Designing a minibinder for a bacterial NADAR domain-containing protein

The target is a bacterial NADAR domain-containing protein: MNNAKEEIKFYSELGYYGEFSNFANYPVRLNGQVWQTAEHYFQAQKFENKSYQDKIANALTPMKAAELGRSRKEKIKMNWDKKKDNVMYEVIKAKFMQHEELRSLLVGTNNAIIVEHTENDAYWGDGGNGKGKNKLGKILMKVREELK

The starting minibinder: MSPEERRIRALLVEIFALRAIYDGLSEEEKEEVDDYAEKLARGMVKLLMSMPPEERRRVVRRLRRNEREIAREAERAARRRRRR

Predicted structure:
């Protein structure tokens, strides 16, 4: 069997292909500012209030940015569920365009199937059992083709 | 460079960047950083231990050889966190 159908499962920023995780420390310039990680950008875009977006942007860690992004006290943008895929695509493309080492890493996966492997997320990841939507992996593969 | 070595180096840079800003942080911010830095360190050790001992020794040697560049990269990352 050739390696063209190999599967790359990444779990977190801490492990194998952790560069693909939104938590990975690769700053992204978007909307006129630099965001510490893709996670900071994604979570900030959920909210209408600019001051709260700034609070997320200033989090020292992506773990804190994610925690702040789970707030039920702050007003989330209307139709966020319809917008979130585009927001994720935007930041992932920017991240992999703006860091040549990341572009090379992603393109170098050739035609491998990229999977966010986590029991905790069946939308962005595979749900741990392979049945999740793996939207993040699909976005990574789409961006890979665009950057070739 | 292997995927594991690449991650180990990046995690080390991030740990050093957090250490560089640490003394200026509030107590709440120190707690945030302590929690995350421990997570990063555990991940780095796990990656190191996942490789054969000969490869692990070579990786550690390369990281030590590149310590000055890693420190510069960490300082740039630290400045980005404090410019807000």
């Amino acid at each position: 069997m050739n390696n063209a159908k190999e599967e790359i499962k990444f779990y977190s920023e801490l492990g194998y292909y952790g560069e693909f995780s939104n938590f990975a420390n690769y700053p992204v310039r978007l909307n006129g500012q630099v965001w510490q990680t893709a996670e900071h950008y994604f979570q900030a875009q959920k909210f209408e209030n600019k001051s709260y977006q700034d609070k997320i942007a200033n989090a020292l860690t992506p773990m804190k940015a994610a925690e702040l992004g789970r707030s039920r006290k702050e007003k989330i943008k209307m139709n966020w569920d319809k917008k979130k895929d585009n927001v994720m695509y935007e930041v992932i493309k920017a991240k992999f365009m703006q860091h040549e080492e990341l572009r090379s890493l992603l393109v170098g996966t050739n035609n491998a199937i990229i999977v966010e492997h986590t029991e905790n997320d069946a939308y962005w990841g595979d749900g741990g059992n392979g049945k999740g939507k793996n939207k993040l992996g699909k976005i990574l593969m789409k961006v890979r083709e665009e950057l070739k | 460079m292997s995927p594991e070595e690449r991650r180990i180096r990046a995690l080390l840079v991030e740990i050093f960047a957090l250490r560089a800003i640490y003394d200026g942080l509030s107590e709440e911010e120190k707690e945030e950083v302590d929690d995350y830095a421990e997570k990063l360190a555990r991940g780095m050790v796990k990656l190191l231990m996942s490789m054969p001992p000969e490869e692990r020794r070579r990786v550690v040697r390369r990281l030590r050889r590149n310590e000055r560049e890693i420190a510069r990269e960490a300082e740039r990352a630290a400045r980005r966190r404090r410019r807000r």

All structures and effects on binding here are computed predictions, untested by experiment.

How does Glu14→Met + Glu28→Arg affect predicted binding? Result: It becomes far less favourable. Methionine rests against target Asn25 as glutamate did, but Arg28 puts a positive charge beside target Lys64. Repulsion may contribute, though neither mutation is tested alone.

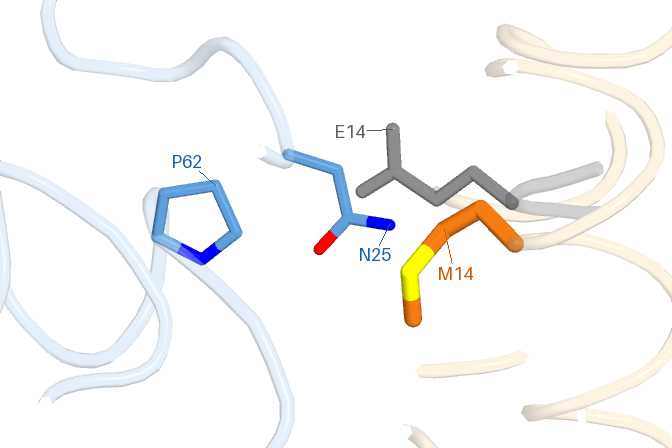
Glu14→Met near target Asn25 and Pro62, with the old side chain gray, the new one orange and target residues blue. Throughout, dashed lines are the polar contacts of just the one model drawn; the text goes by what most predictions agree on, which may be fewer bonds.

True or false: Gly43→Ala strengthens modelled binding. Result: False; it gets much weaker. The added methyl on the binder's second helix meets target Leu14, while binder Pro3 and Leu47 lose target Tyr16 and Gly15, respectively. There may be too little room here.

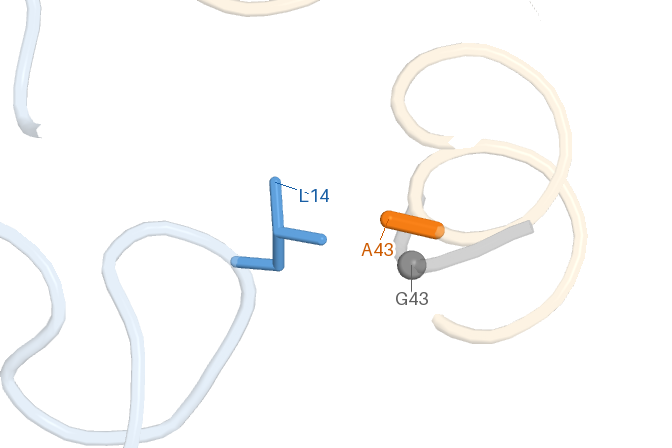
Gly43→Ala beside target Leu14.

Is Arg81→Met harmful or helpful? Result: Neither, by prediction. This third-helix arginine only grazes target Asn25, Gln36 and Leu60, and methionine still brushes the latter two. The starting design remains the running best.

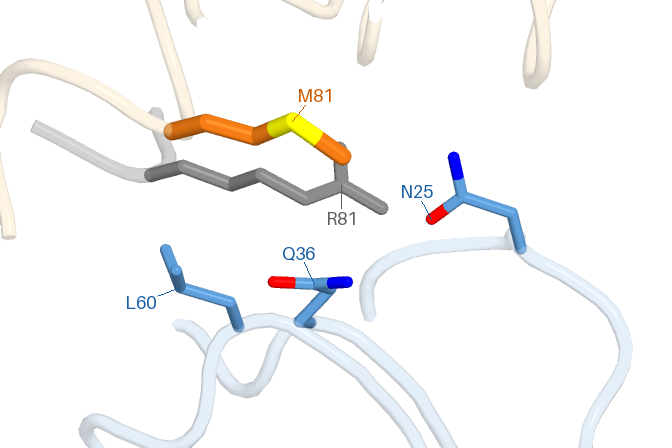
Arg81→Met near target Asn25, Gln36 and Leu60.

Could Lys39→His boost affinity? Result: No, predicted binding stays about level. Histidine keeps the contact with target Leu14, reaches Met63 and hydrogen-bonds to Glu13. These additions bring no clear gain, and the mutation is dropped.

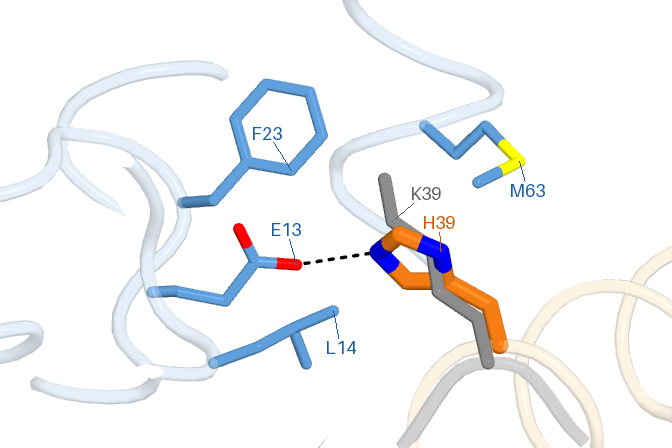
Lys39→His among target Glu13, Leu14, Phe23 and Met63.

Does Glu32→Met + Tyr36→Met raise, lower or preserve predicted binding? Result: It lowers it sharply, leaving no reliable binding pose. Binder Glu32 had hydrogen-bonded to target Thr61 and the Leu60–Thr61 backbone, while Tyr36 bonded to target Glu13 and lay across Thr61, Pro62 and Met63. Methionine probably cannot replace those polar links.

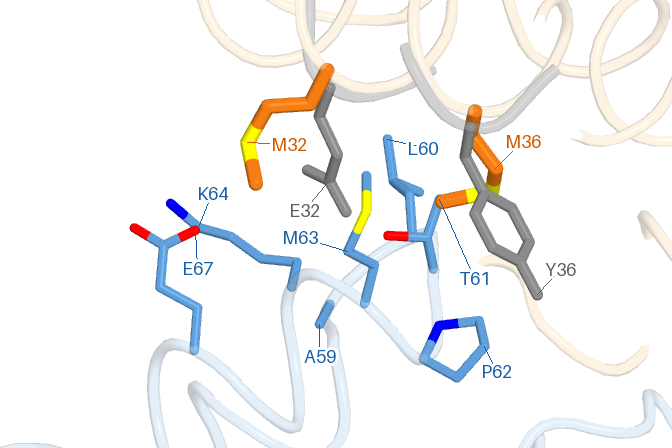
Glu32→Met + Tyr36→Met laid onto the earlier pose, near target Leu60 through Lys64.

Does Arg6→Tyr + Lys39→Gln raise computed affinity? Result: It doesn't; it lowers it greatly, and the binder's placement becomes uncertain. Binder Arg6 had formed a salt bridge with target Glu19 and touched Leu105, while Lys39 lay against target Leu14. Both positive charges go at once, so their effects cannot be separated.

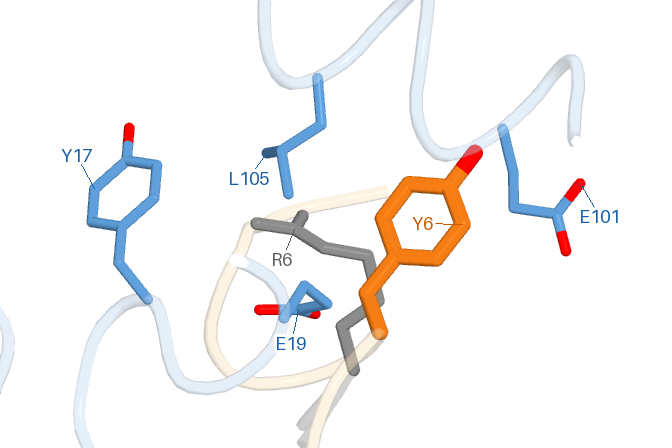
Arg6→Tyr near target Tyr17, Glu19, Glu101 and Leu105.

What does Arg9→Glu + Arg62→Glu do to predicted affinity? Result: It goes down. Neither position has a lasting target contact before or after, although binder Pro3 loses target Tyr16. The contacts offer no clear explanation.

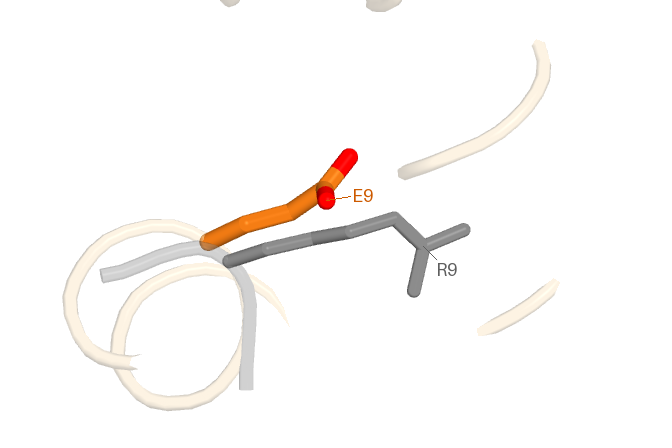
Arg9→Glu, with no target residue close enough to draw.

True or false: Arg84→Leu strengthens predicted binding. Result: False; it is essentially unchanged. The binder's last residue trades target Asn58 for Val34 and Gln36, suggesting an adaptable tail. The running best keeps arginine.

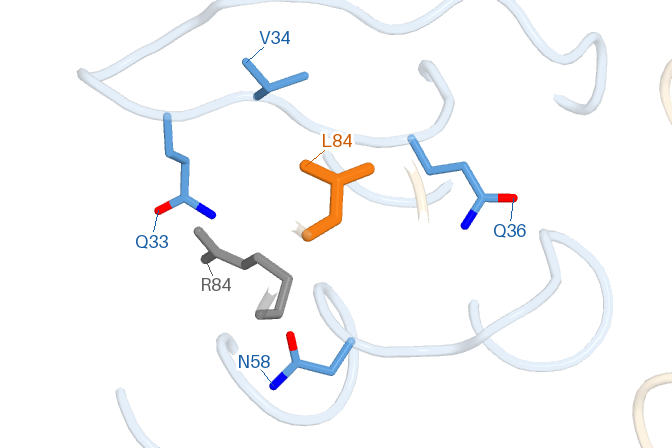
Arg84→Leu near target Val34, Gln36 and Asn58.

Is Glu4→Gln + Arg81→Glu harmful or helpful? Result: Very harmful, in the model. Binder position 4 loses a faint contact with target Tyr16, and position 81 still skims target Gln36 and Leu60 but no longer Asn25. Such small shifts don't explain the drop.

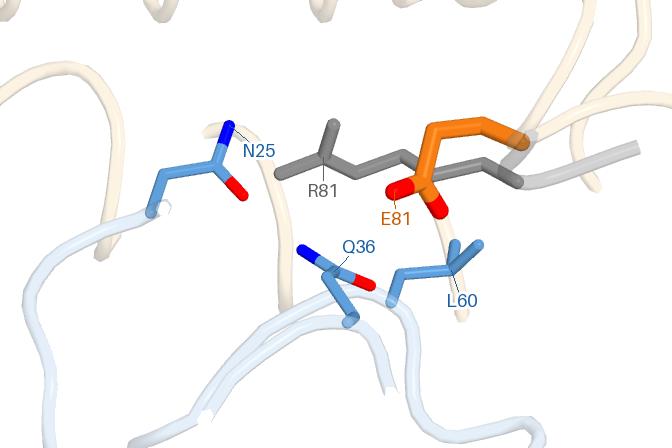
Arg81→Glu near target Asn25, Gln36 and Leu60.

Could Arg7→Asn + Tyr36→Met boost affinity? Result: No, predicted binding falls steeply, with no dependable pose. Binder Arg7 had hydrogen-bonded to the backbone of target Glu13 and lain along Gly18 and Glu19. Asparagine may be too short for this, and methionine lacks the tyrosine hydroxyl that bonded to target Glu13. Either could be responsible.

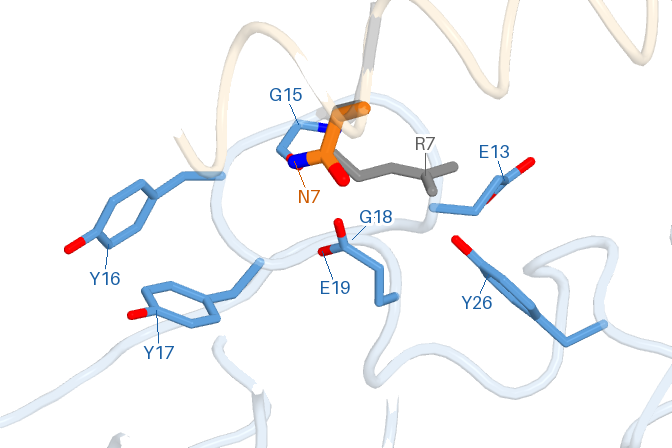
Arg7→Asn laid onto the earlier pose, near target Glu13, Gly18, Glu19 and Tyr26.

Does Leu40→Tyr raise, lower or preserve modelled binding? Result: It lowers it greatly. Leucine scarcely reached target Leu14, whereas tyrosine presses on it and on Glu13. Binder Glu14 gains a hydrogen bond to target Asn25, but binder Pro3, Arg7 and Val33 lose contacts, suggesting that the bulky ring shifts the fit.

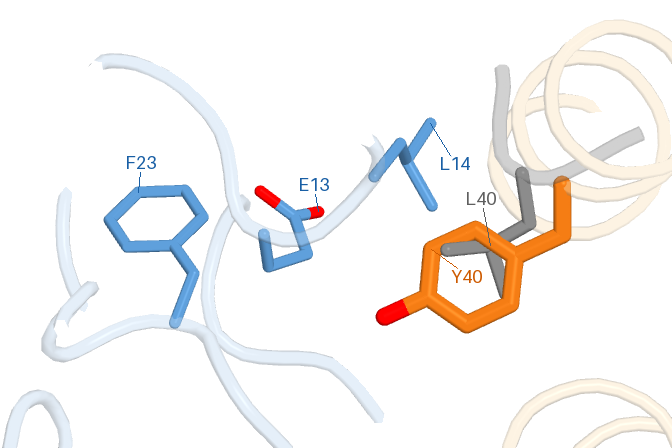
Leu40→Tyr beside target Glu13, Leu14 and Phe23.

Does Glu4→Ile + Glu29→Val raise predicted affinity? Result: It doesn't; it lowers it sharply. Isoleucine settles against target Tyr16, but valine largely gives up glutamate's contact with target Leu60. Binder Glu32 also loses its backbone hydrogen bond to that leucine, and new contacts there from binder Ile21 and Arg81 apparently don't compensate.

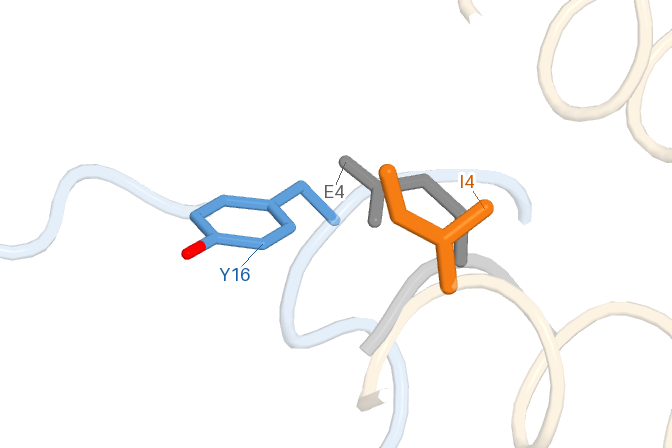
Glu4→Ile beside target Tyr16.

How does Arg6→Glu affect computed binding? Result: It becomes far less favourable, and the binder cannot be placed reliably. The salt bridge partner of target Glu19 is now itself negative, so repulsion is a likely cause.

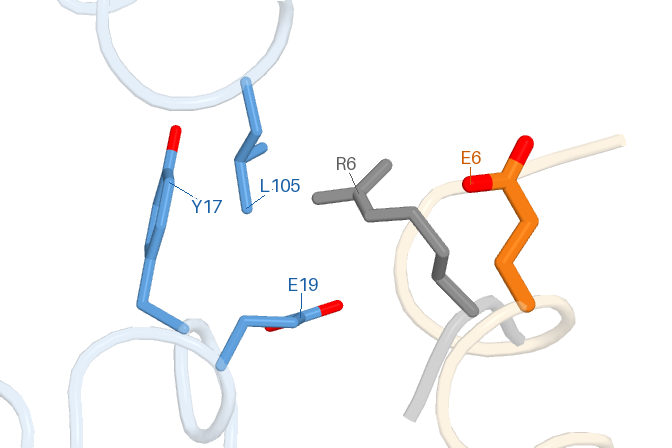
Arg6→Glu near target Tyr17, Glu19 and Leu105.

True or false: Lys39→Arg + Leu47→Lys strengthens predicted binding. Result: True, it improves, and this becomes the running best. Arg39 loosens its contact with target Leu14, while Lys47 swaps leucine's contact with target Gly15 for a hydrogen bond to the Leu14 backbone. On the binder's first helix, Arg6 loses its salt bridge, but Arg7 meets target Tyr26, and both Arg7 and the Ala10 backbone hydrogen-bond to target Asn25. This rearrangement may explain the gain, which neither mutation can claim alone.

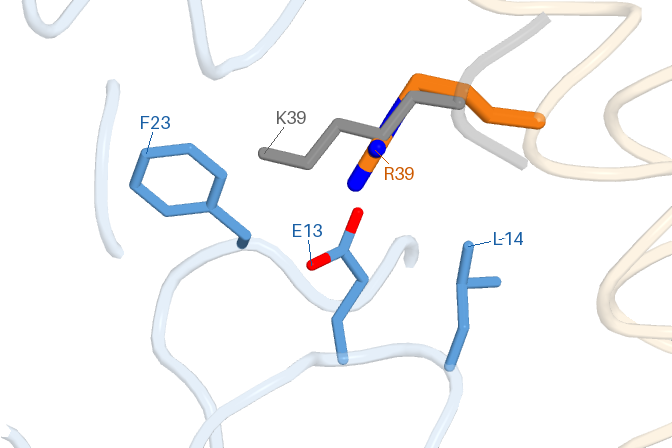
Lys39→Arg near target Glu13, Leu14 and Phe23.

Is adding Glu29→Gln + Arg42→Glu harmful or helpful? Result: Very harmful, by prediction. Position 29 still touches target Leu60, and position 42 still has no steady partner. Yet the first helix loses its new links to target Asn25 and Tyr26.

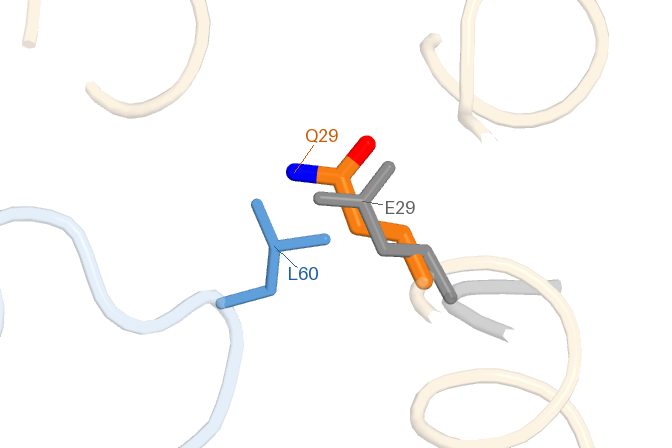
Glu29→Gln beside target Leu60.

Could Glu29→Gln alone boost the running best's affinity? Result: No, predicted binding again drops steeply. The same first-helix links vanish, although binder Glu28 gains a salt bridge to target Lys64 and Glu32 regains bonds to the target backbone. Glutamine keeps the contact with target Leu60, so glutamate's charge may matter indirectly.

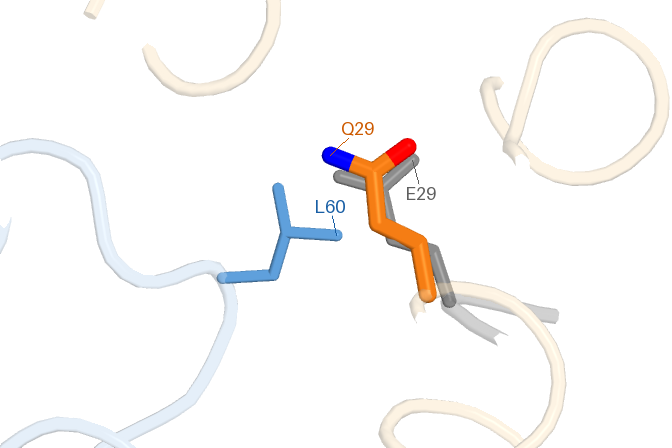
Glu29→Gln as a single mutation, beside target Leu60.

Does Arg6→Tyr raise, lower or preserve the running best's predicted binding? Result: It raises it, and the mutation is kept. Arginine here only rested on target Glu101. Tyrosine nestles among target Tyr26, His99, Glu101 and Leu102 and hydrogen-bonds to His99, a site that seems to suit a ring with a polar tip. Its earlier failure may reflect the accompanying Lys39→Gln, or the salt bridge it then displaced.

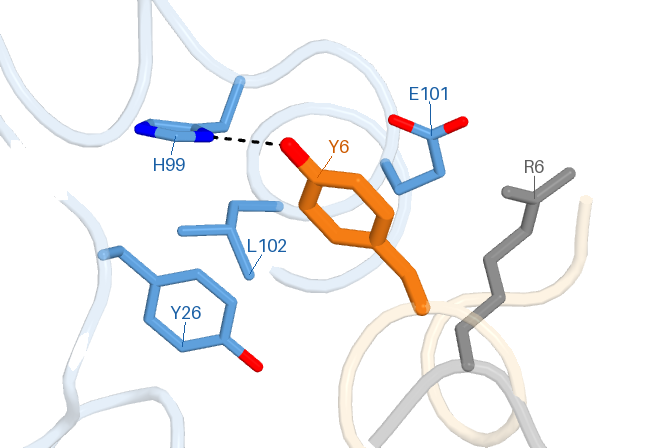
Arg6→Tyr among target Tyr26, His99, Glu101 and Leu102.

Does Glu32→His raise modelled affinity? Result: It doesn't; it lowers it greatly, leaving the pose uncertain. Glutamate had hydrogen-bonded to target Thr61 and lain against Lys64. A mostly neutral ring probably suits that hydroxyl and positive charge less well.

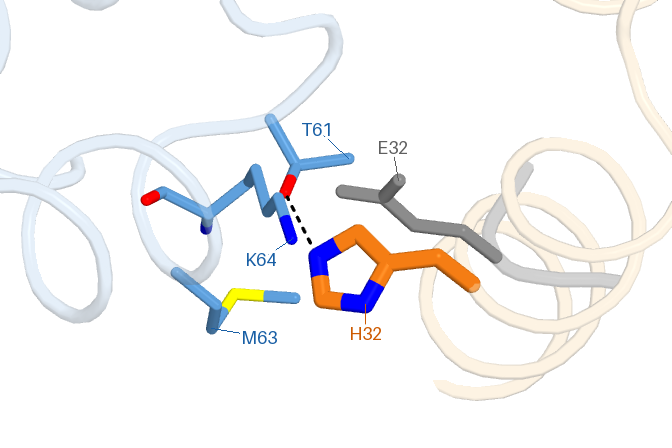
Glu32→His near target Thr61, Met63 and Lys64.

The best design overall carries Arg6→Tyr + Lys39→Arg + Leu47→Lys, has a confidently modelled interface and is predicted to bind far better than the start: MSPEEYRIRALLVEIFALRAIYDGLSEEEKEEVDDYAERLARGMVKKLMSMPPEERRRVVRRLRRNEREIAREAERAARRRRRR

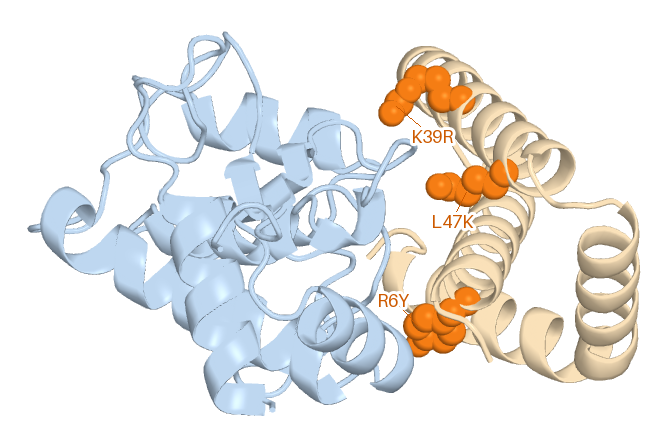
The final complex, with the target pale blue, the binder pale orange and the mutated side chains as orange spheres.

On the binder's first helix, the predictions favour tyrosine at position 6, facing target Tyr26 and His99, at least alongside Arg39 and Lys47. They also favour keeping a long hydrogen-bond donor, Arg7, which links the target's Glu13 backbone and Asn25.

Along the second helix, they favour glutamates at positions 29 and 32, against target Leu60, Thr61 and Lys64. Aromatic Tyr36 covers target Thr61 through Met63 and seems worth keeping, though it is never mutated alone. Basic Arg39 and Lys47 are favoured as a pair; in the final model Arg39 forms a salt bridge with target Glu13, while Lys47 shows no steady contact.

The predictions argue against extra bulk at binder positions 40 and 43 near target Leu14, a negative charge at position 6, and replacing Glu29 or Glu32. They tolerate Met81 or Leu84 near the binder's tail, without rewarding either.